# Editing a minibinder against the regulatory protein GemA

The target was the regulatory protein GemA from Thermodesulfobacteriota, or possibly one domain of it: MDRNAMLAKIHIGRKTMGWDEDAYRDVLRGRYGVDSAAKLKPADLADMCAYLAGQGVSFKPAAKAKEKARWYAIPDRTPHCQQKRYIAALWRALGWKASGLDTRCKKQFGVDKFLWLHDQDKLQILAKDLHNRCKKRGIDPTPC

The starting design was a helical minibinder of 91 residues: MSLREFRRALSRLYFEYLINNNYEAFDRALDNLLREADRYAPGDPDFSELVRFVRRFRRELRRNPTKENLSAAFDEVFDEIDRYRRRRRRQ

Here is the predicted structure of the unmutated complex.
């Protein structure tokens, strides 16, 4: 009974059920009286996994790890974090590999990593280009 | 208005600004959003505090609305939204 394995199943279940953070917290409070998964006892973790299975969640692994490789992660406290997350979201929406964003910045601006691009004019050029490409392909560039 | 709706509207305003570089349109739309948030019944004092926080940043931006200052302000606002979410998770 591996705690990390049960937590992974719970994360799968959250995504399958479409729970945002607030909904997830409500489930934890309502079923177990805690406000964090870190406070769940092993029996509660097992019960949560069983509950999710009863709701129809399948715990088949593997495909989700492949999809995470397509997302360019912007760490918290990165300068211009929200702007960079928007640009990365446009890049992902165009169906392009996350690593290509660094390649684009190196070729166009001479900056090896997108995370190191801080010039507001250059960030705006990139945002406008990606936005226009989304529009041309019928992709809604509006964030959710 | 819910926290989710407020966050989404804020994001839309900022991202439109990133594309059109029109601070006046951004500020007008933000004012409308904040007025709409004020009409929300004050049954959630943490949400009211968040709205007051965003209004303070709007005042600071009006003094010097550079691209750098808007980006920094939005990072701070979203940090505050995350702090509010953490309070709700602990409750």

The site on the target comprised a loop from Asp76 to His80, a helical stretch from Cys81 to Tyr86, a helical face from Gln120 to His131, and the tail from Asp140 to Cys144. The binder met it with its first and fourth helices. All structures and binding effects described here were predicted by computation, and none was measured in a laboratory. Each round edited the parent sequence, meaning the best design up to that point, and was compared with it.

1. The first round made the edit Ile19→Val in the binder's first helix, where isoleucine lay against the target's Ala127, Lys128 and His131. Predicted affinity was essentially unchanged, and the edit was not kept. The binder shifted, and the shorter valine retained only His131, so the other contacts appeared dispensable at this stage.

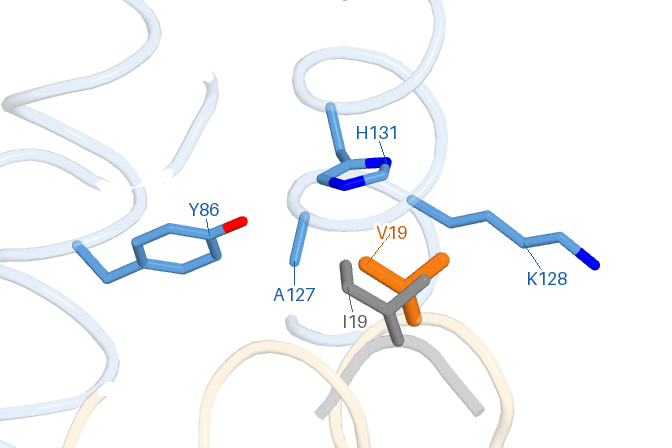
Ile19→Val beside target Tyr86, Ala127, Lys128 and His131, with the old side chain in gray, the new one in orange and target residues in blue. These views use one predicted model apiece and draw its polar contacts as dashes; the text goes by what most predictions agree on, which may be fewer bonds.

2. Tyr84→Val replaced a residue in the binder's fourth helix that had no lasting contact with the target. The modelled interface held level, and the parent sequence stayed. Valine was likewise out of contact, which probably explained why the aromatic ring was not missed.

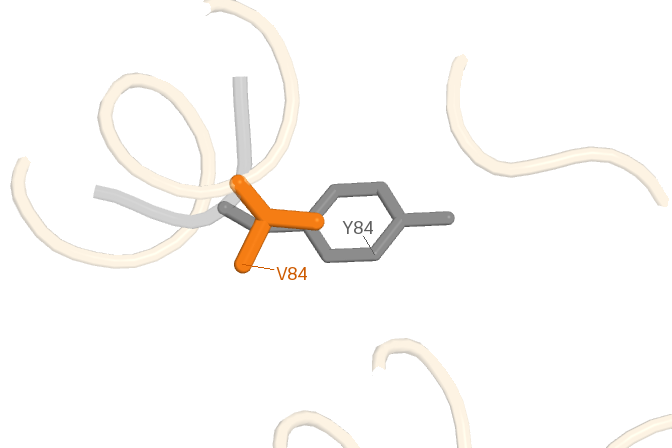
Tyr84→Val, with no target residue near enough to be drawn.

3. Leu70→Thr changed another fourth-helix residue that did not engage the target. This design was predicted to bind more tightly and became the parent sequence. Threonine made no contact either, but the binder's loop residue Asn21 gained a hydrogen bond to target Gln124. The benefit was presumably indirect, perhaps through a small adjustment in how the binder's helices sat together.

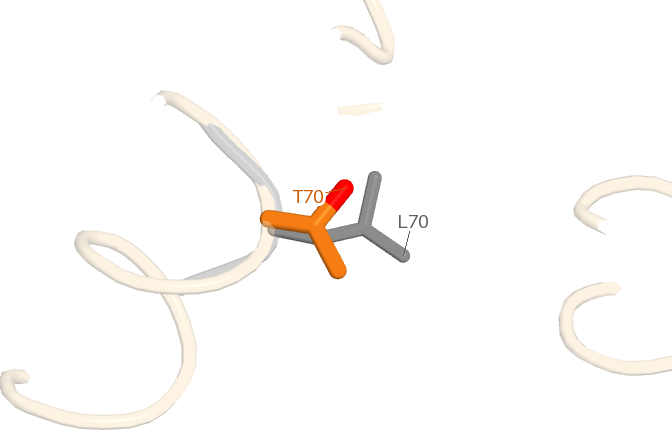
Leu70→Thr, with no target residue within drawing range.

4. Arg12→Asn and Asn21→Ala were made together. The arginine, in the first helix, had rested on target Thr142, while the asparagine bonded to target Gln124. Predicted affinity hardly moved, and neither edit was adopted. Both replacements only grazed those partners, and the backbone hydrogen bond to Gln124 passed from binder Leu18 to Ile19. Neither original side chain seemed essential in this parent sequence.

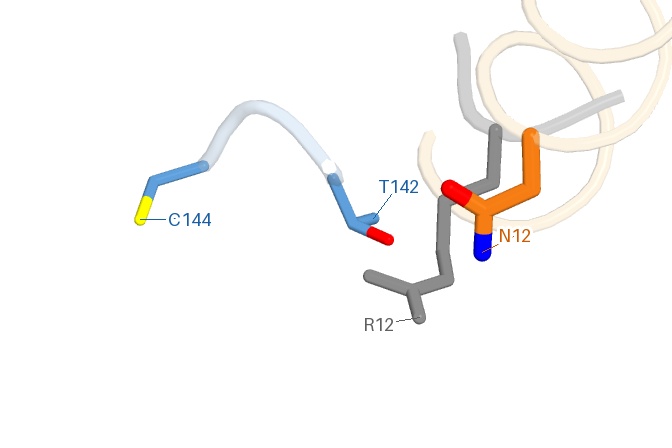
Arg12→Asn near target Thr142 and Cys144.

5. Leu18→Ser altered a first-helix residue that nestled against target Gln83 and Tyr86 and bonded to Gln124 through its backbone. The edit was predicted to diminish binding and was discarded. Serine only brushed Gln83 and Gln124, and binder Asn21 and Lys67 both lost their hydrogen bonds to Gln124. Leucine's nonpolar bulk probably seated the helix in a way that a small polar side chain could not.

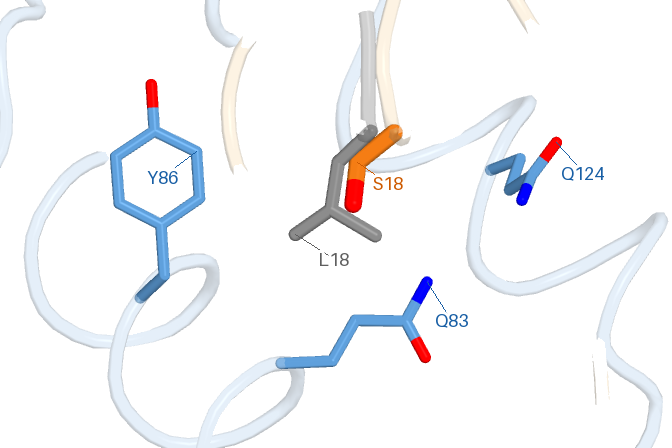
Leu18→Ser beside target Gln83, Tyr86 and Gln124.

6. Glu16→Ala removed a first-helix charge that had no regular partner on the target. Predicted binding remained comparable, so the parent sequence stood. Alanine also stayed clear of the target, suggesting that this charge contributed little.

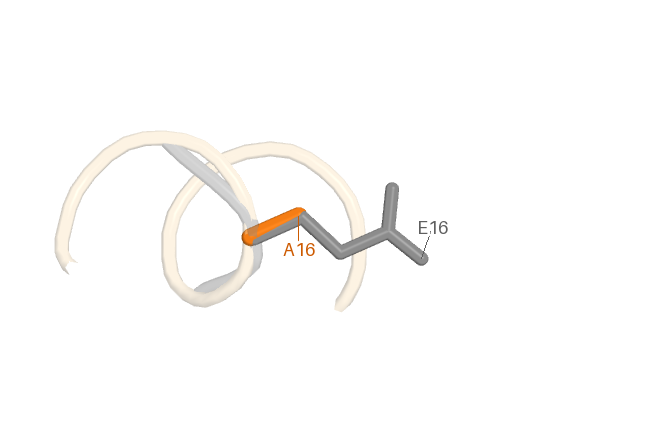
Glu16→Ala, with no target residue close enough to show.

7. Arg8→Glu was paired with Ser71→Asn. In the first helix, Arg8 had just reached target Cys144; in the fourth, Ser71 had lain against target His80 and hydrogen-bonded to it. The modelled interface deteriorated sharply, and both edits were dropped. The binder could no longer be placed reliably, so no new contacts could be read. Asparagine may have crowded His80, but the charge reversal at position 8 could also have been responsible.

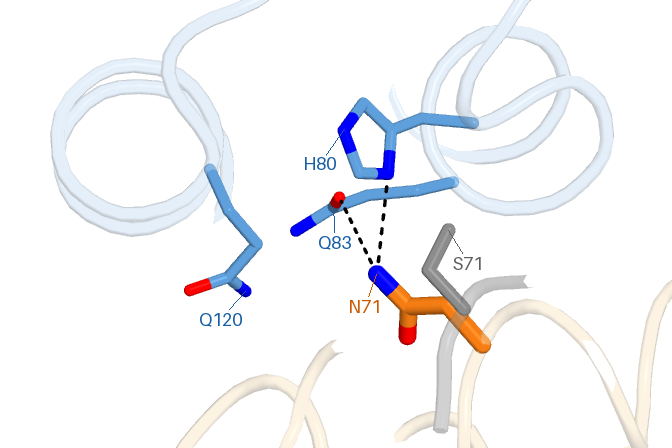
Ser71→Asn near target His80, Gln83 and Gln120.

8. Lys67→Gln changed a fourth-helix residue that touched target Gln120, formed a salt bridge with Asp121 and hydrogen-bonded to Gln124. Predicted affinity was far lower, and lysine was retained. Glutamine made only glancing contact with Gln120 and Gln124, and binder Asn21 lost its bond to Gln124, although Phe15 gained contact with target Gln82. Being shorter and neutral, glutamine could not pair with the acidic Asp121 as lysine had, which was the likeliest cost.

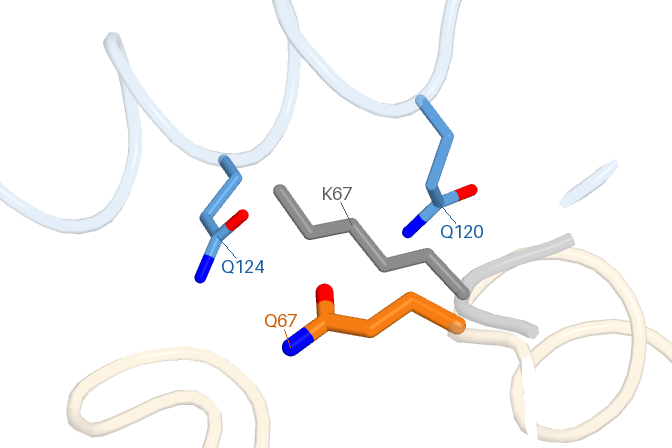
Lys67→Gln with target Gln120 and Gln124, the old binder overlaid on the new pose.

9. Arg12→Ala trimmed the binder side chain that leaned on target Thr142. Predicted affinity stayed much the same, and the edit was set aside. Alanine fell out of contact, and binder Leu18 slipped off target Tyr86. As in round 4, the arginine's contact with the tail seemed to be worth little.

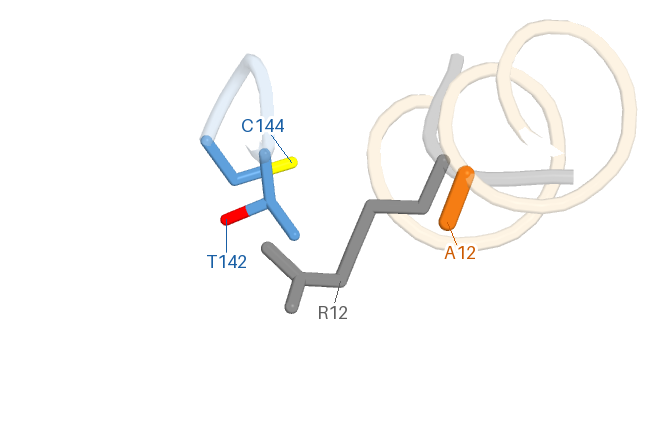
Arg12→Ala near target Thr142 and Cys144.

10. Phe15→Trp enlarged the first-helix ring that lay against target Tyr86. The variant was predicted to bind more weakly and was not carried forward. Tryptophan kept Tyr86 and also reached target His131 and Pro143, so the contacts alone did not explain the loss. Its bulk may have fitted poorly between the target's helices and tail.

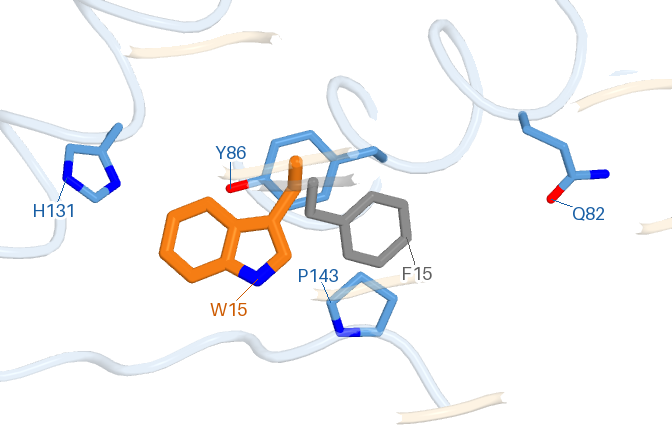
Phe15→Trp among target Gln82, Tyr86, His131 and Pro143.

11. Asn32→Arg, in the second helix, accompanied Asp79→Arg, in the fourth. Neither original residue had a persistent contact with the target. The pair was predicted to boost binding, and both edits entered the parent sequence. Arg32 remained out of contact, Arg79 lightly touched target Asp76, and binder Leu18 lost its backbone bond to target Gln124. Exchanging a negative charge for a positive one near Asp76 may have helped, but the two edits were not separated.

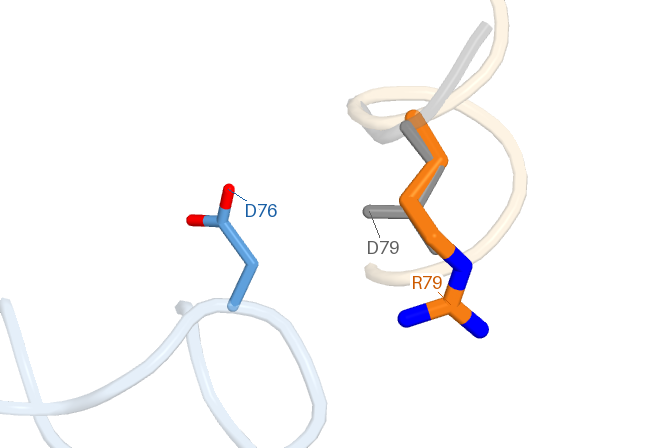
Asp79→Arg near target Asp76.

12. Leu18→Ser was applied to the new parent sequence, in which the leucine rested on target Gln83. Predicted affinity was lower, and leucine stayed. The binder moved, serine merely skimmed target Gln83 and Gln124, and binder Asn21 lost its bond to Gln124. This again suggested that leucine helped hold the first helix in place.

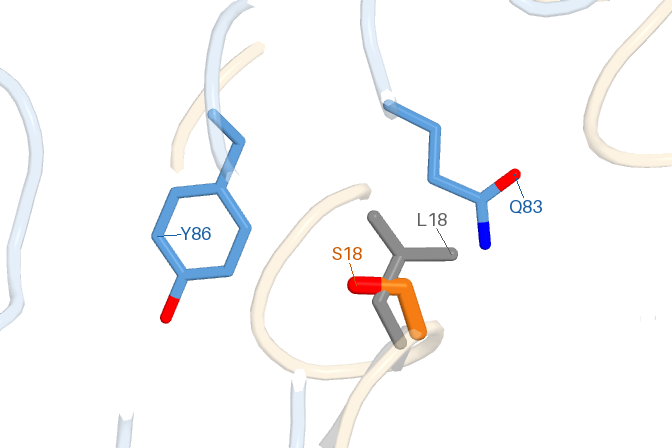
Leu18→Ser with target Gln83 and Tyr86, the old binder superimposed on the new pose.

13. Phe15→Asn put a small polar side chain in place of the ring that touched target Tyr86 and Pro143. Predicted affinity was far higher, and this became the parent sequence. Asparagine still met Tyr86 and added a hydrogen bond to the backbone of Pro143. Binder Arg12 traded its packing against target Thr142 for a salt bridge with Asp140, Leu18 regained its backbone bond to Gln124, and Ile19 reached Tyr86, while binder Lys67 and Glu68 left target Gln120. A compact amide probably suited the tail's exposed backbone better than either aromatic ring and let neighboring residues settle closer.

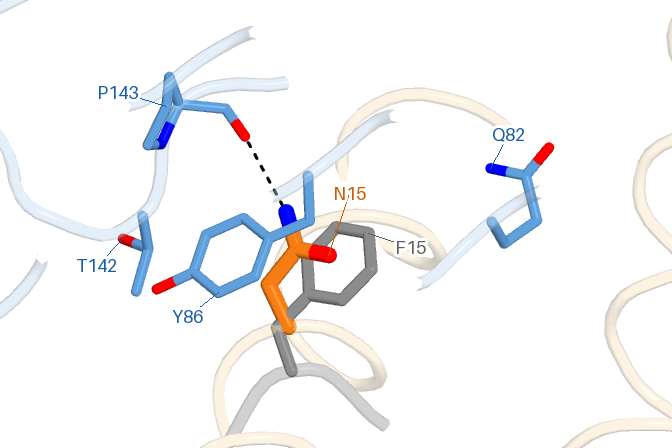
Phe15→Asn among target Gln82, Tyr86, Thr142 and Pro143.

14. Leu18→Ser was combined with Arg79→Tyr. The leucine had touched target Gln83 and Tyr86, with a backbone bond to Gln124. The arginine had lain along target Asp76 and the like-charged Arg77, bonding to the Asp76 backbone. The modelled interface deteriorated, and the pair was rejected. Serine lost Tyr86 but added a backbone bond to Gln83, while tyrosine kept the packing without the hydrogen bond. Binder Asn15 exchanged its bond to target Pro143 for one to Gln82, and binder Glu76 paired with target Arg77. Serine's earlier results made it a plausible cause, leaving tyrosine's effect uncertain.

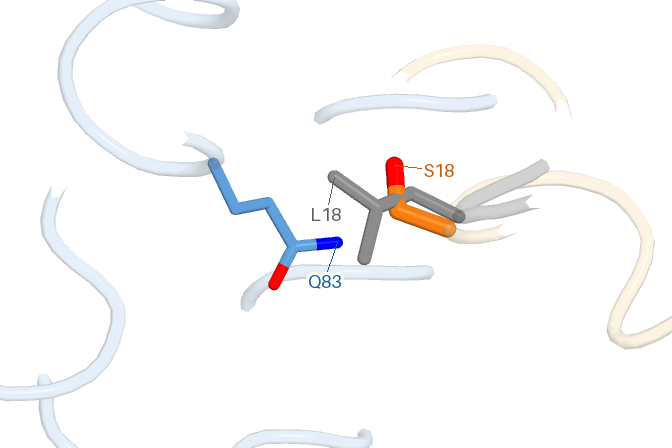
Leu18→Ser beside target Gln83, with the old binder laid over the new pose.

15. Leu18→Ser came with Phe78→Ile, changing both the leucine against target Gln83 and Tyr86 and a fourth-helix ring against target Gln82. Together they were predicted to diminish binding, and neither was kept. Isoleucine still met Gln82, now joined by binder Phe74, but serine held only its backbone bond to target Gln124, and binder Asn15 lost its bond to Pro143. The missing leucine could have accounted for the decline, so isoleucine could not be judged separately.

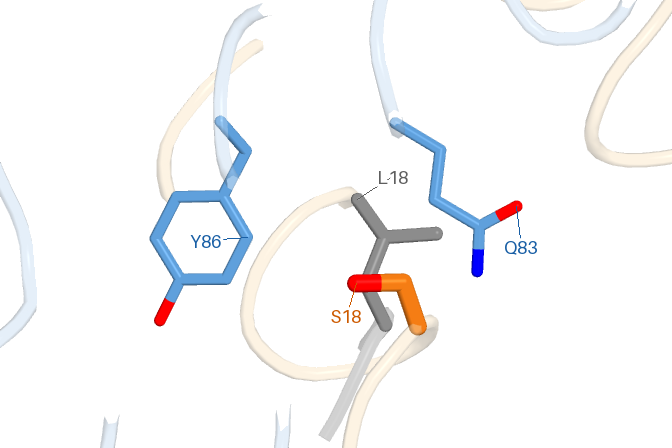
Leu18→Ser near target Gln83 and Tyr86.

16. Asn15→Phe and Thr70→Val were introduced together. Asn15 had touched target Tyr86 and bonded to the Pro143 backbone, whereas Thr70 had no target partner. This design was predicted to bind more weakly, leaving the parent sequence in place. Phenylalanine spread across target Tyr86, His131, Pro141 and Pro143 without the hydrogen bond, and valine made no contact. Binder Arg12 lost its bonds to target Asp140 and Thr142, and Ile19 left Tyr86. This largely reversed round 13 and implicated the ring, although valine may have contributed.

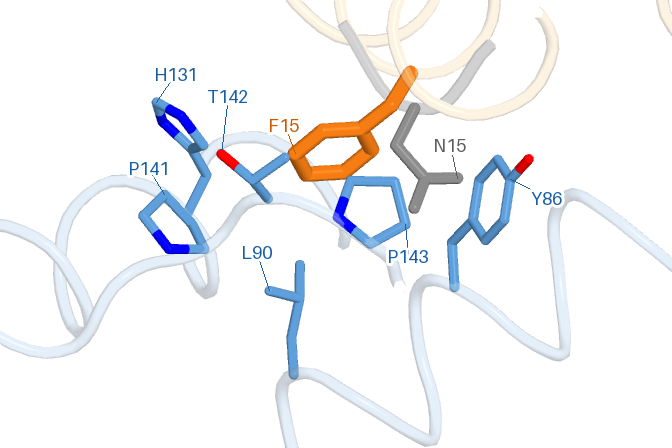
Asn15→Phe among target Tyr86, Leu90, His131 and Pro141 to Pro143.

17. Asn21→Gly removed the binder loop side chain that hydrogen-bonded to target Gln124. Predicted affinity was lower, and asparagine was retained. Glycine scarcely reached Gln124, and bonds from binder Arg12, Asn15 and Leu18 to target Asp140, Pro143 and Gln124, respectively, disappeared. Since alanine had been tolerated in round 4, glycine's flexibility may have loosened the loop, or this parent sequence may have depended more on the asparagine.

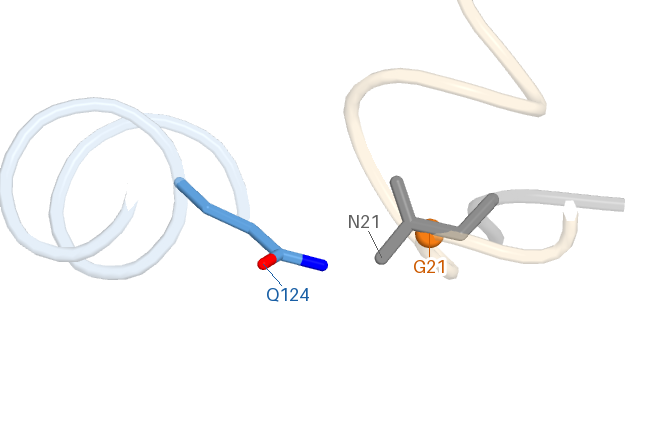
Asn21→Gly beside target Gln124.

18. Ile19→Val shortened a binder residue that now touched target Tyr86, Ala127, Lys128 and His131 and made a backbone bond to Gln124. The modelled interface deteriorated, and the edit was not adopted. Valine lost Ala127 and the backbone bond, while binder Leu18 and Asn21 also let go of Gln124. Given the neutral result in round 1, isoleucine's extra carbon seemed to matter only once the helix was more fully engaged.

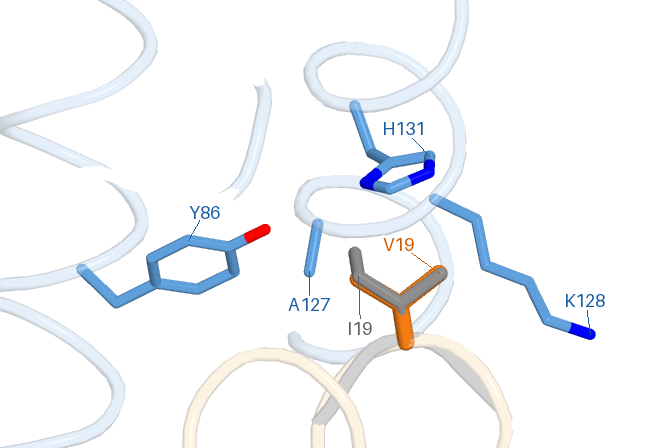
Ile19→Val with target Tyr86, Ala127, Lys128 and His131, the old binder overlaid on the new pose.

19. Leu18→Ser was made alone in this parent sequence, where leucine lay against target Gln83 and Tyr86 and bonded through its backbone to Gln124. The variant was predicted to bind much more weakly and was discarded. Serine kept Gln83 and the backbone bond but lost Tyr86, and binder Arg12 lost its salt bridge with target Asp140. Preserving the hydrogen bond apparently could not make up for leucine's nonpolar bulk.

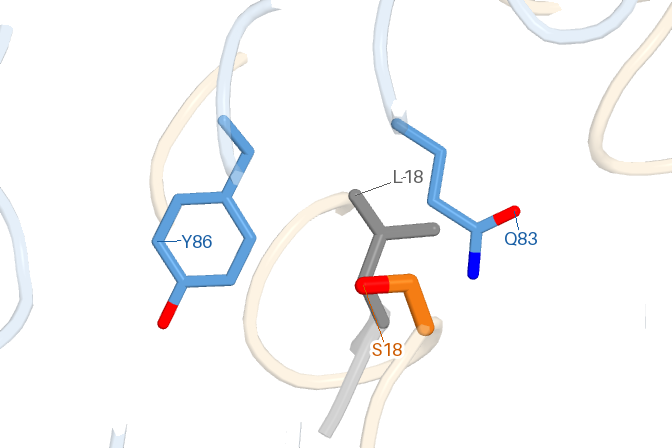
Leu18→Ser next to target Gln83 and Tyr86.

The best design overall came from round 13 and carried Phe15→Asn, Asn32→Arg, Leu70→Thr and Asp79→Arg. Its predicted affinity was far higher than that of the starting design, and its interface was modelled with confidence.

Its sequence was: MSLREFRRALSRLYNEYLINNNYEAFDRALDRLLREADRYAPGDPDFSELVRFVRRFRRELRRNPTKENTSAAFDEVFREIDRYRRRRRRQ

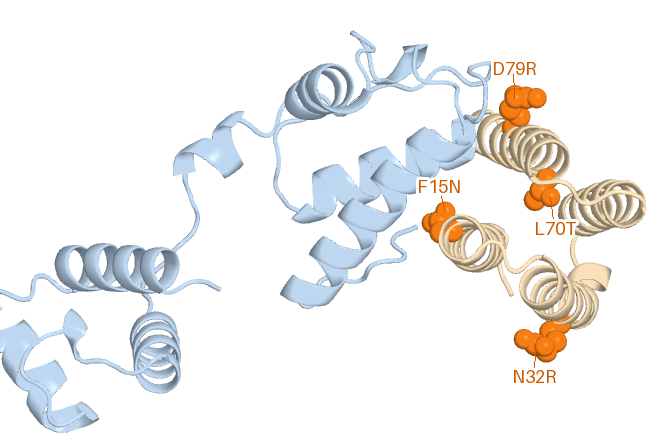
The whole final complex, with the target in pale blue, the binder in pale orange and side chains that differ from the start as orange spheres.

Against this target, the predictions favored a first helix with nonpolar bulk at binder positions 18 and 19: leucine against target Gln83 and Tyr86, and isoleucine spanning Tyr86, Ala127, Lys128 and His131. At position 15 they favored a compact hydrogen-bonding side chain, asparagine, facing the target's Pro143 backbone. Binder Asn21 bonded to target Gln124, and Arg12 to Asp140 and Thr142, although the arginine had been replaceable before Asn15 arrived.

On the fourth helix, the predictions favored a positive charge at position 67, paired with target Asp121, and threonine over leucine at the noncontacting position 70. Binder Ser71 bonded to target His80, Asp75 to the backbone from His80 to Gln82, and Phe78 covered Gln82, but none of these was edited alone. The arginines at positions 32 and 79 were supported only as a pair. The choices to avoid, by these predictions, were a neutral glutamine at 67, serine at 18, aromatic rings at 15, Glu8 together with Asn71 and, in the best design, valine at 19 or glycine at 21.